Side-chain edits in a minibinder against a Rhizobiaceae glycosyltransferase

The target is a glycosyltransferase family 1 protein from Rhizobiaceae, possibly just one domain of it. The site combines one face of a helix with neighboring strands and loops, and the binder is a helical miniprotein of 81 residues.

Target sequence: MDLLRFFRTSRRPAAPAAEQNDLYIYRSAGPKRIVVVTLFDVARDKHDEIIAKVGKTFAGYDKIVYVTDLPEFLHFRAAGAAFEYFPSLAEQKRHHDTLSWRAYLAARWEIILAKWQPEHVLAYGANIDRFLAAAEEQA

Starting binder: SEEEERRRRETQNRLLNLIMRLKDKVEEDDVASADSIFEEILALAKDPELVRFVIEFIIKQFSKDNPKVKYYLKRLKKRLQ

Predicted complex (target, then binder):
């Protein structure tokens, strides 16, 4: 008995889609398989190891998107990955009197989820809920 | 409900994080850490759909030749009975 037949009531698991992610819907594009990976409070020297492991595990996916609180991006680009930047707590404090960072970043997170519609969300270091809970609130 | 679906999605994401950590510890041959993480997975995967989700990822991502992987799969499949 094939184990995949044993699980016939579930959607097809992590099966790869070879297509590049396409943000514009004017071509015949199938469902994109995307993983979002958050890297909050993760030291820069740990990023390369994580990128390698995630890239291997999800090699069949259309796109891997990293969400980072570090303003260093060349290593994501070199891996062929997309990235999104969320300012660290320290960066938020430097501009705290301009807006509520928590409300702003929570809204951006919903936009990221809508934009990429990821099949999975992985977290290394602090997850999104802890990152947003630590974010500066407007007084 | 939308709230129940959100919680299920969050649980699946937590499970996937644990599975990735389990894989690391299995590949490092860190048996104590691997077993500890596996018990966390069992505690979190309480319904059959979550157990199937875990089994599916382990089958696709882990080396089936590893005795620990065979052991983990056997325990997970027993939860479906």
């Amino acid at each position: 008995m094939d184990l995949l037949r044993f699980f016939r009531t579930s959607r097809r698991p992590a099966a790869p889609a070879a297509e590049q992610n396409d943000l514009y819907i004017y071509r015949s594009a199938g469902p994109k398989r995307i993983v979002v990976v958050t890297l909050f409070d993760v030291a820069r020297d740990k990023h390369d190891e994580i990128i390698a492991k995630v890239g291997k595990t999800f090699a069949g996916y259309d796109k891997i998107v990293y969400v980072t609180d570090l303003p260093e991006f060349l290593h994501f680009r070199a891996a062929g990955a997309a990235f999104e930047y969320f300012p660290s707590l320290a960066e938020q404090k430097r501009h705290h009197d301009t807006l509520s960072w928590r409300a702003y970043l929570a809204a951006r997170w919903e936009i990221i989820l809508a934009k990429w519609q990821p099949e999975h969300v992985l977290a290394y270091g602090a997850n999104i809920d802890r990152f947003l809970a630590a974010a500066e609130e407007q007084a | 409900s939308e709230e129940e679906e959100r919680r299920r999605r969050e649980t699946q994401n937590r499970l996937l994080n644990l599975i990735m950590r389990l894989k690391d510890k299995v590949e490092e041959d860190d048996v104590a850490s691997a077993d500890s993480i596996f018990e966390e997975i069992l505690a979190l995967a309480k319904d059959p759909e979550l157990v199937r989700f875990v089994i599916e990822f382990i089958i696709k991502q882990f080396s089936k030749d590893n005795p620990k992987v065979k052991y983990y799969l056997k325990r997970l499949k027993k939860r479906l009975q």

At the start, binder helices 1 and 3 lie against target K53, T57 and F58 on the helix and target H120 to A123 on a strand. All structures and binding effects here come from computer prediction, and none is measured. Each trial edits the parent sequence, meaning the best design so far, and is compared with it.

1. E27D+F62A is predicted to bind more tightly. Neither original residue has a steady contact with the target; afterwards binder D27 only grazes target K53, and A62 still has no partner. The binder shifts, however, bringing its Q12 and N13 against target H120, with a hydrogen bond from N13. The gain may come from this repositioning, though neither edit can be credited alone. Both enter the parent sequence.

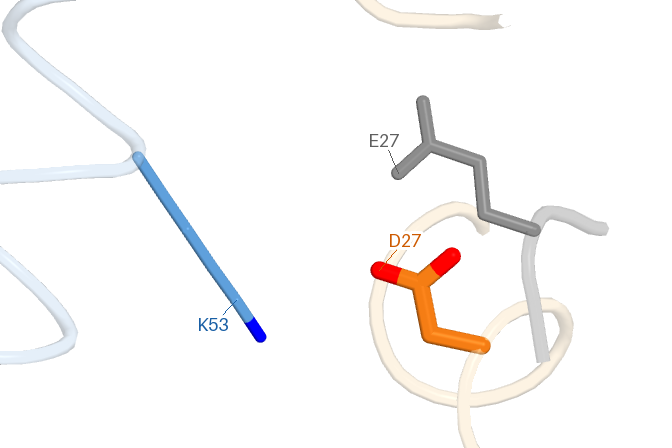
E27D beside target K53, with the old side chain in gray, the new one in orange and the target in blue. The close-ups each come from a single predicted structure, whose polar contacts are dashed; the text counts only contacts that most of the models share.

2. L16V+M20T is strongly disfavored by the calculation, which finds no reliable placement for the binder. In the parent sequence, L16 rests on target F58, H120 and L122, while M20 covers target K53, V54, T57 and L122. Shorter, beta-branched residues probably cannot fill this largely nonpolar patch, and they also suit a helix less well.

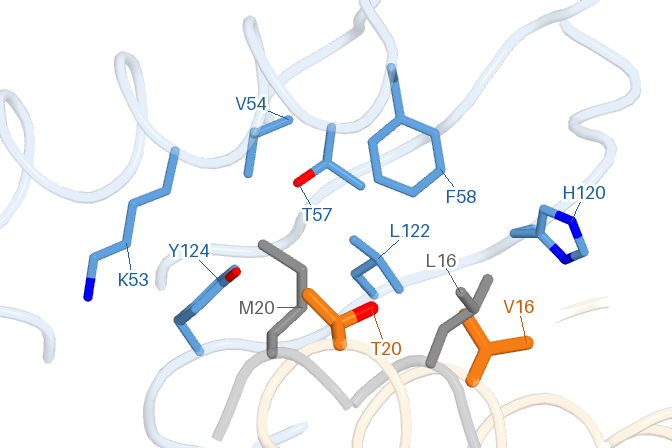
L16V+M20T with target K53, V54, T57, F58, H120, L122 and Y124.

3. With F57T, the modelled interaction gets weaker. The binder's phenylalanine lies against target T57 and F58, whereas threonine only brushes target T57. A new contact between binder E56 and target F7 does not compensate, suggesting that the ring's reach to target F58 matters.

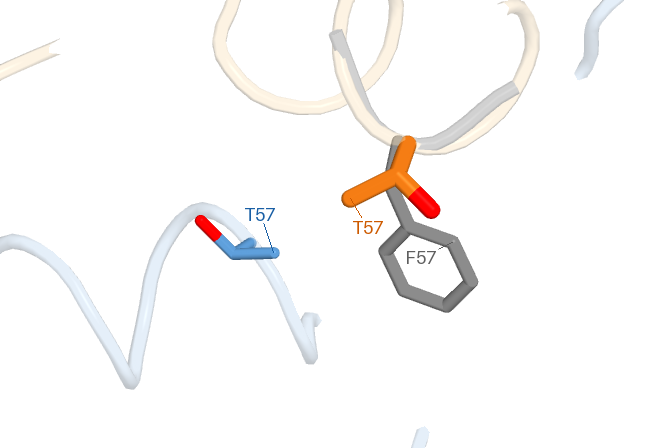
F57T near target T57, with the old binder laid onto the new pose.

4. N17Y is predicted to bind far more weakly. Binder N17 sits against target L122 and hydrogen bonds to the backbone of target A123; with tyrosine, the pose becomes uncertain. A small amide is well suited to pairing with exposed strand backbone, and a bulky ring probably cannot reproduce that geometry.

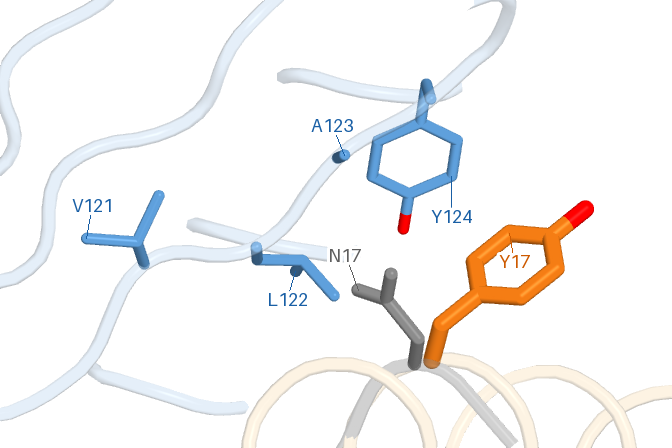
N17Y alongside target V121, L122, A123 and Y124.

5. The calculation disfavors Q12M. Binder Q12 leans on target H120, which methionine hardly reaches. Hydrogen bonds also disappear between binder R9 and the target E119 backbone, and between binder N13 and target H120. These losses may contribute, but they do not establish the cause.

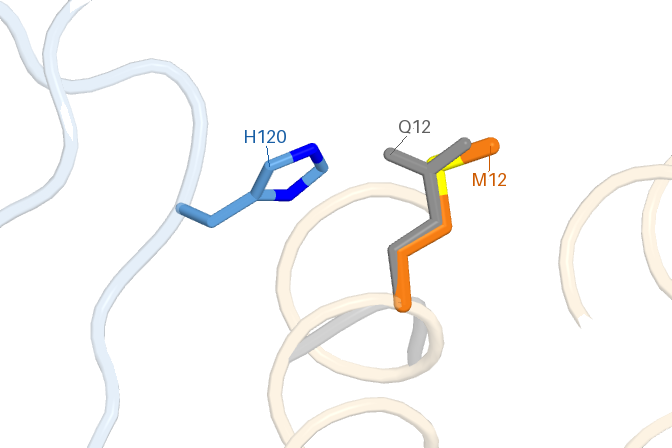
Q12M near target H120, with the old binder superimposed on the new pose.

6. K60R makes the modelled interaction stronger. The binder's lysine sits near the like charge of target R33 with no compensating contact. Arginine has the same neighbor, but also rests on target T57 and hydrogen bonds to the backbones of target T57 and A59. Its guanidinium group plausibly suits the carbonyls exposed where the target helix ends, outweighing the loss of binder R9's bond to target E119. R60 joins the parent sequence.

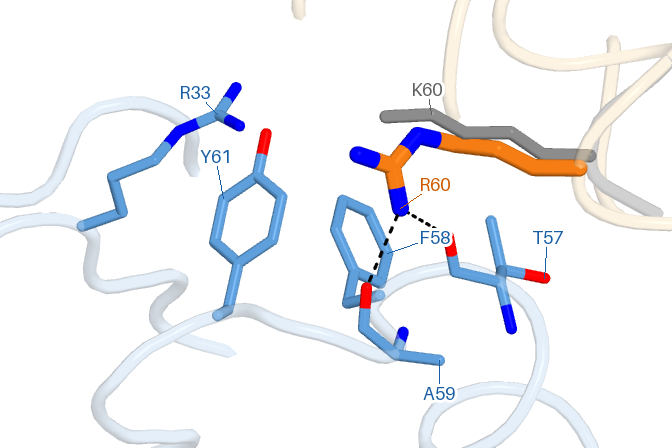
K60R with target R33, T57, F58, A59 and Y61.

7. For F53S+R60Q, predicted binding is much weaker. Serine gives up binder F53's contact with target H120, and glutamine keeps none of R60's contacts. The binder shifts and its N17 gains a bond to the target V121 backbone, but binder Q12 leaves target H120, M20 leaves target V54, and D27 loses a salt bridge it makes to target K53 in the parent sequence. Either edit could be responsible.

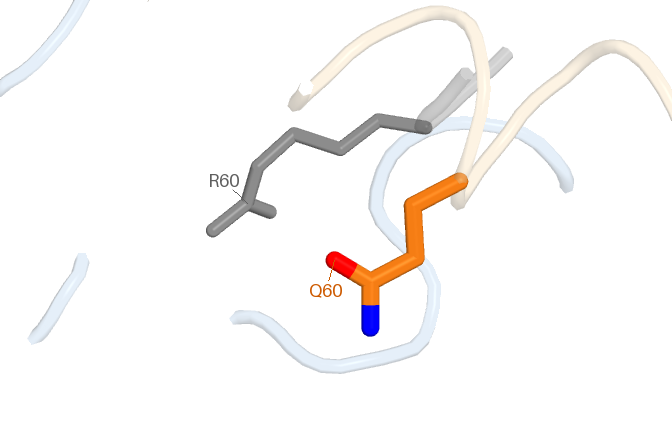
R60Q, with the old binder laid onto the new pose and no target residue near enough to draw.

8. F53H is heavily disfavored by the calculation. Binder F53 lies against target H120, and the histidine variant has no dependable pose. Since histidine is also a flat ring, the position seems to need phenylalanine's greater size or hydrophobicity, which would fit the serine result too.

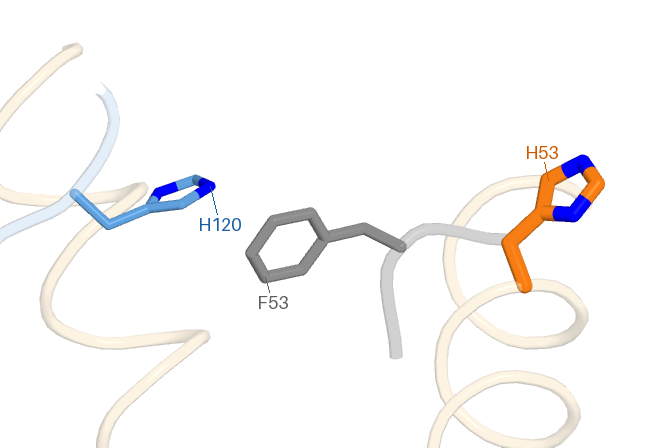
F53H beside target H120, with the variant laid onto the earlier pose.

9. The modelled interaction gets much weaker with R9Q+R60N. Binder Q9 hydrogen bonds to the backbone of target E119, a residue that R9 only skims, but N60 loses the hold on target T57 and A59. Binder M20 also parts from target V54, and D27 loses its salt bridge to target K53. Asparagine's short reach is the likelier problem, although the edits are not separated.

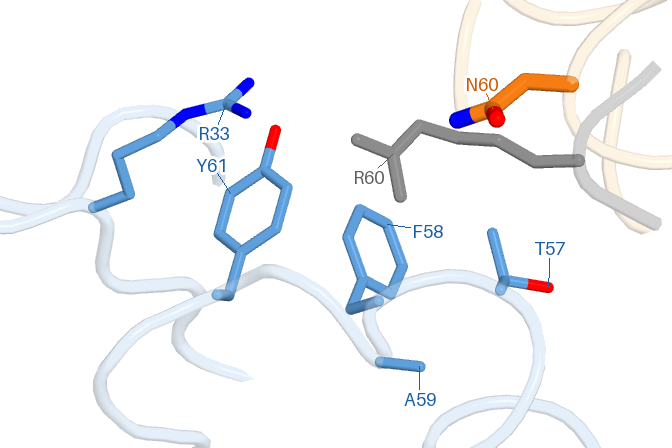
R60N with target R33, T57, F58, A59 and Y61.

10. N17H is expected to bind far more weakly. Histidine makes only glancing contact with target L122 and A123, and the hydrogen bond to the A123 backbone is gone, as is binder D27's salt bridge to target K53. Having hydrogen-bonding atoms is apparently not enough unless they sit where asparagine puts them.

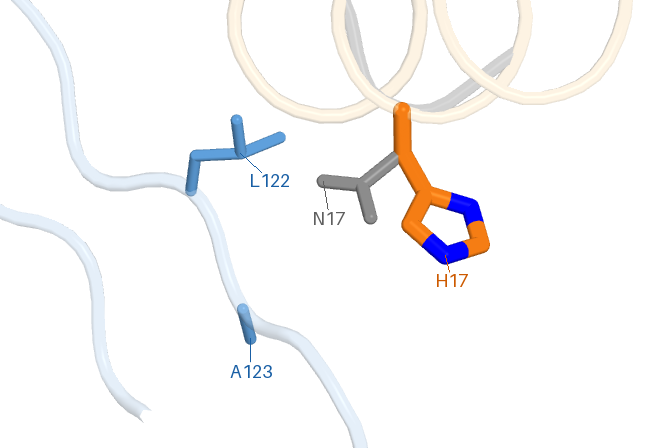
N17H near target L122 and A123, with the old binder overlaid on the new pose.

11. The calculation strongly disfavors N17E+M20Y and cannot settle on a bound arrangement. Unlike binder N17, glutamate has no side-chain donor to offer the target A123 backbone. Tyrosine may also be too rigid for the space that flexible M20 fills between the target's helix and strand. Both explanations are inferred from the old contacts only.

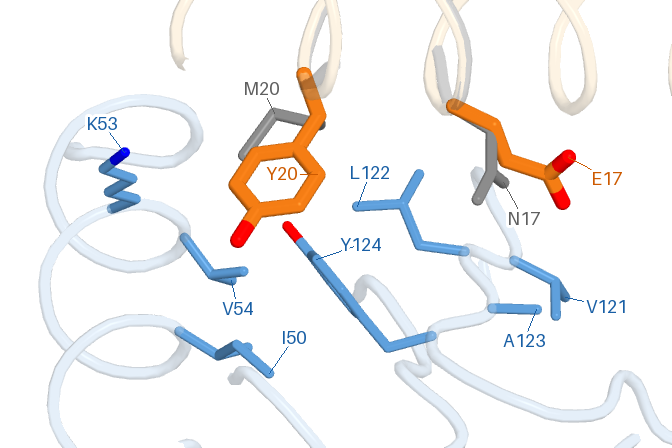
N17E+M20Y laid onto the earlier pose, with target I50, K53, V54 and V121 to Y124.

12. N13H+R60M is predicted to bind much more weakly, and no trustworthy pose remains. Binder N13 nestles against target H120 and V121 and bonds to the V121 backbone, a fit that histidine may disturb. Methionine is long, but its side chain cannot donate R60's hydrogen bonds. How the cost divides between the edits is unknown.

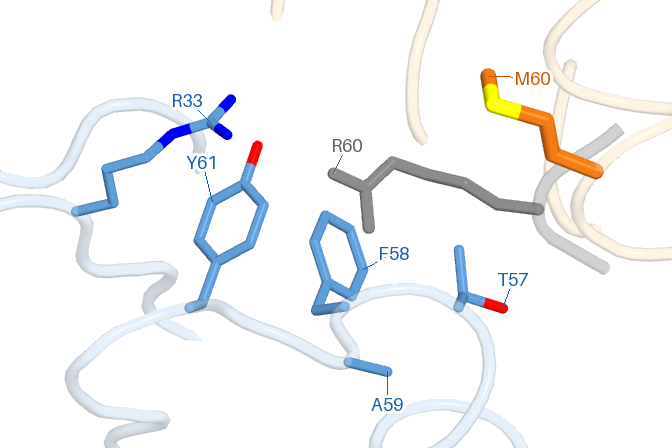
R60M laid onto the earlier pose, with target R33, T57, F58, A59 and Y61.

13. F57Y+Q61A is favored by the calculation. Binder Y57 keeps its ring on target F58 and adds hydrogen bonds to target R33 and Y61. Binder A61 still touches target T57, though Q61's backbone hydrogen bond to target K56 is lost. Binder K23 now meets target K53, while the D27 salt bridge and M20's contact with target V54 go. The new hydroxyl is an attractive explanation, but it is not tested alone. Both edits are carried forward.

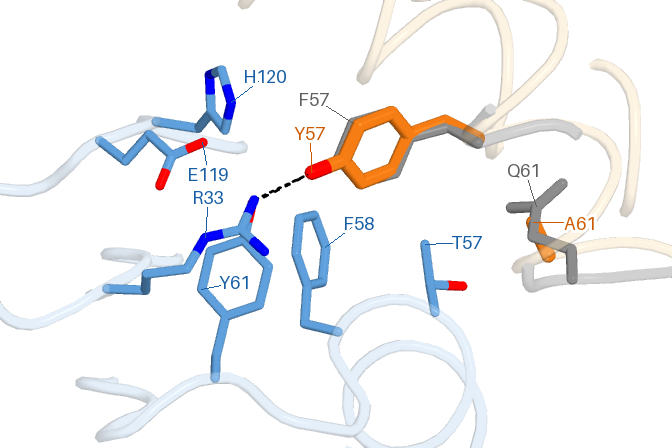
F57Y+Q61A with target R33, T57, F58, Y61, E119 and H120.

14. N17Y, now in the updated parent sequence, weakens the modelled interaction. Tyrosine keeps the contact with target L122 but lacks the bond to the target A123 backbone. The penalty is smaller than in trial 4, yet it again suggests that packing cannot replace this hydrogen bond.

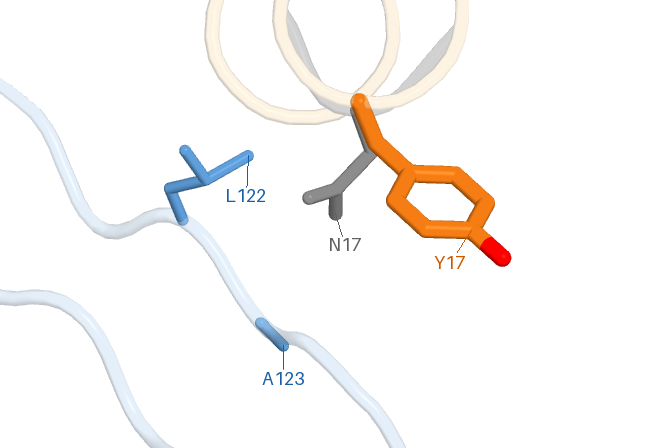
N17Y beside target L122 and A123.

15. With R60K+A61P, predicted binding is far weaker. Lysine loses the arginine's bonds to the target backbone, and proline only grazes target K56 and T57, where alanine rests on T57. Proline may also distort binder helix 3. Binder K23 moves from target K53 to bond with target T57, N17 bonds to the target V121 backbone, and M20 regains target V54, but these gains do not offset the changes.

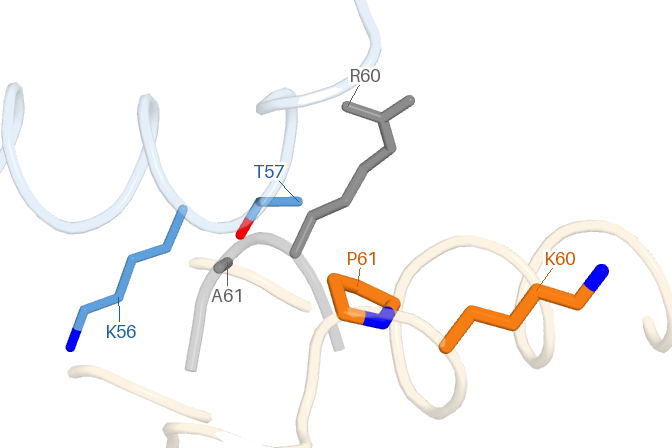
R60K+A61P near target K56 and T57, with the old binder laid onto the new pose.

16. M20D is sharply disfavored by the calculation. Aspartate forms a salt bridge with target K53, and both touches and hydrogen bonds to target Y124. It gives up methionine's coverage of target T57 and L122, however. The new polar contacts probably cannot repay the lost packing and the cost of taking a charge partly out of water.

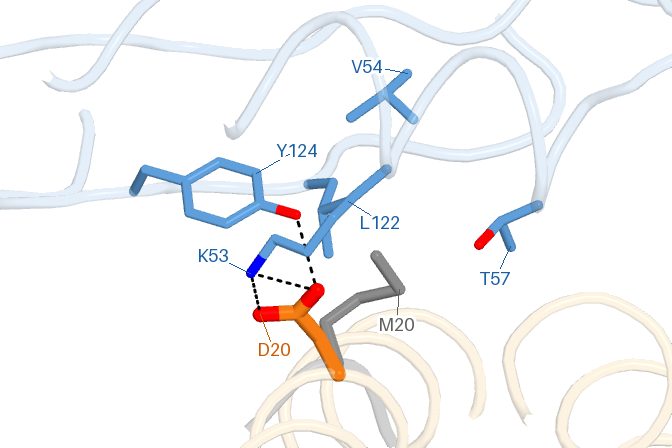
M20D with target K53, V54, T57, L122 and Y124.

17. Q12R leaves predicted binding essentially unchanged and is not kept. Arginine has no lasting target contact, so binder Q12's contact with target H120 disappears, along with N13's packing and hydrogen bond to that histidine. Since Q12M loses similar contacts and does carry a penalty, the contacts do not readily explain this position.

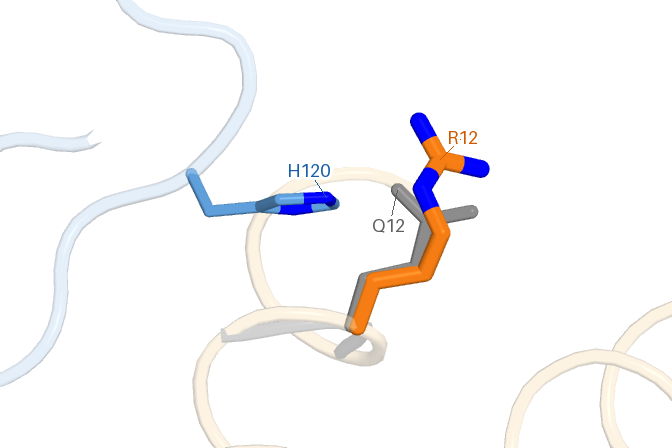
Q12R near target H120.

The best design overall is the one from trial 13, carrying E27D+F57Y+K60R+Q61A+F62A. It is predicted to bind far more tightly than the starting binder, and its interface is modelled with confidence.

Final binder: SEEEERRRRETQNRLLNLIMRLKDKVDEDDVASADSIFEEILALAKDPELVRFVIEYIIRAASKDNPKVKYYLKRLKKRLQ

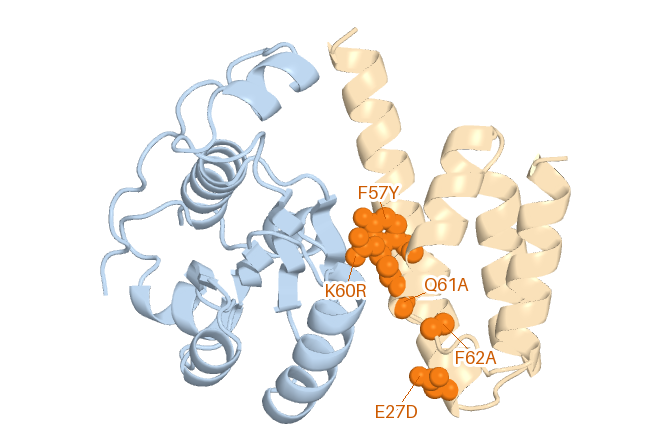
The whole final complex, with the target in pale blue, the binder in pale orange and side chains that differ from the start as orange spheres.

On binder helix 1, the predictions favor small amides facing the target strand: N13 for the V121 backbone and, with more direct evidence, N17 for the A123 backbone. Beside them, they favor sizable nonpolar side chains, with L16 on target F58 and H120, and M20 spanning target K53, T57 and L122. Binder D24 adds a salt bridge to target K53, though no trial tests it.

On binder helix 3, they favor phenylalanine at 53 against target H120 and an aromatic ring at 57 against target F58, where tyrosine can also bond to target R33 and Y61. Arginine is preferred at binder position 60, reaching the backbone of target T57 and A59, and alanine suffices at 61 alongside Y57.

The predictions argue against rings at binder position 17, a short acidic residue at 20, smaller polar residues at 53 or 57, and replacing R60. Beta-branched residues at 16 and 20 and proline at 61 also look risky, though they appear only in paired edits.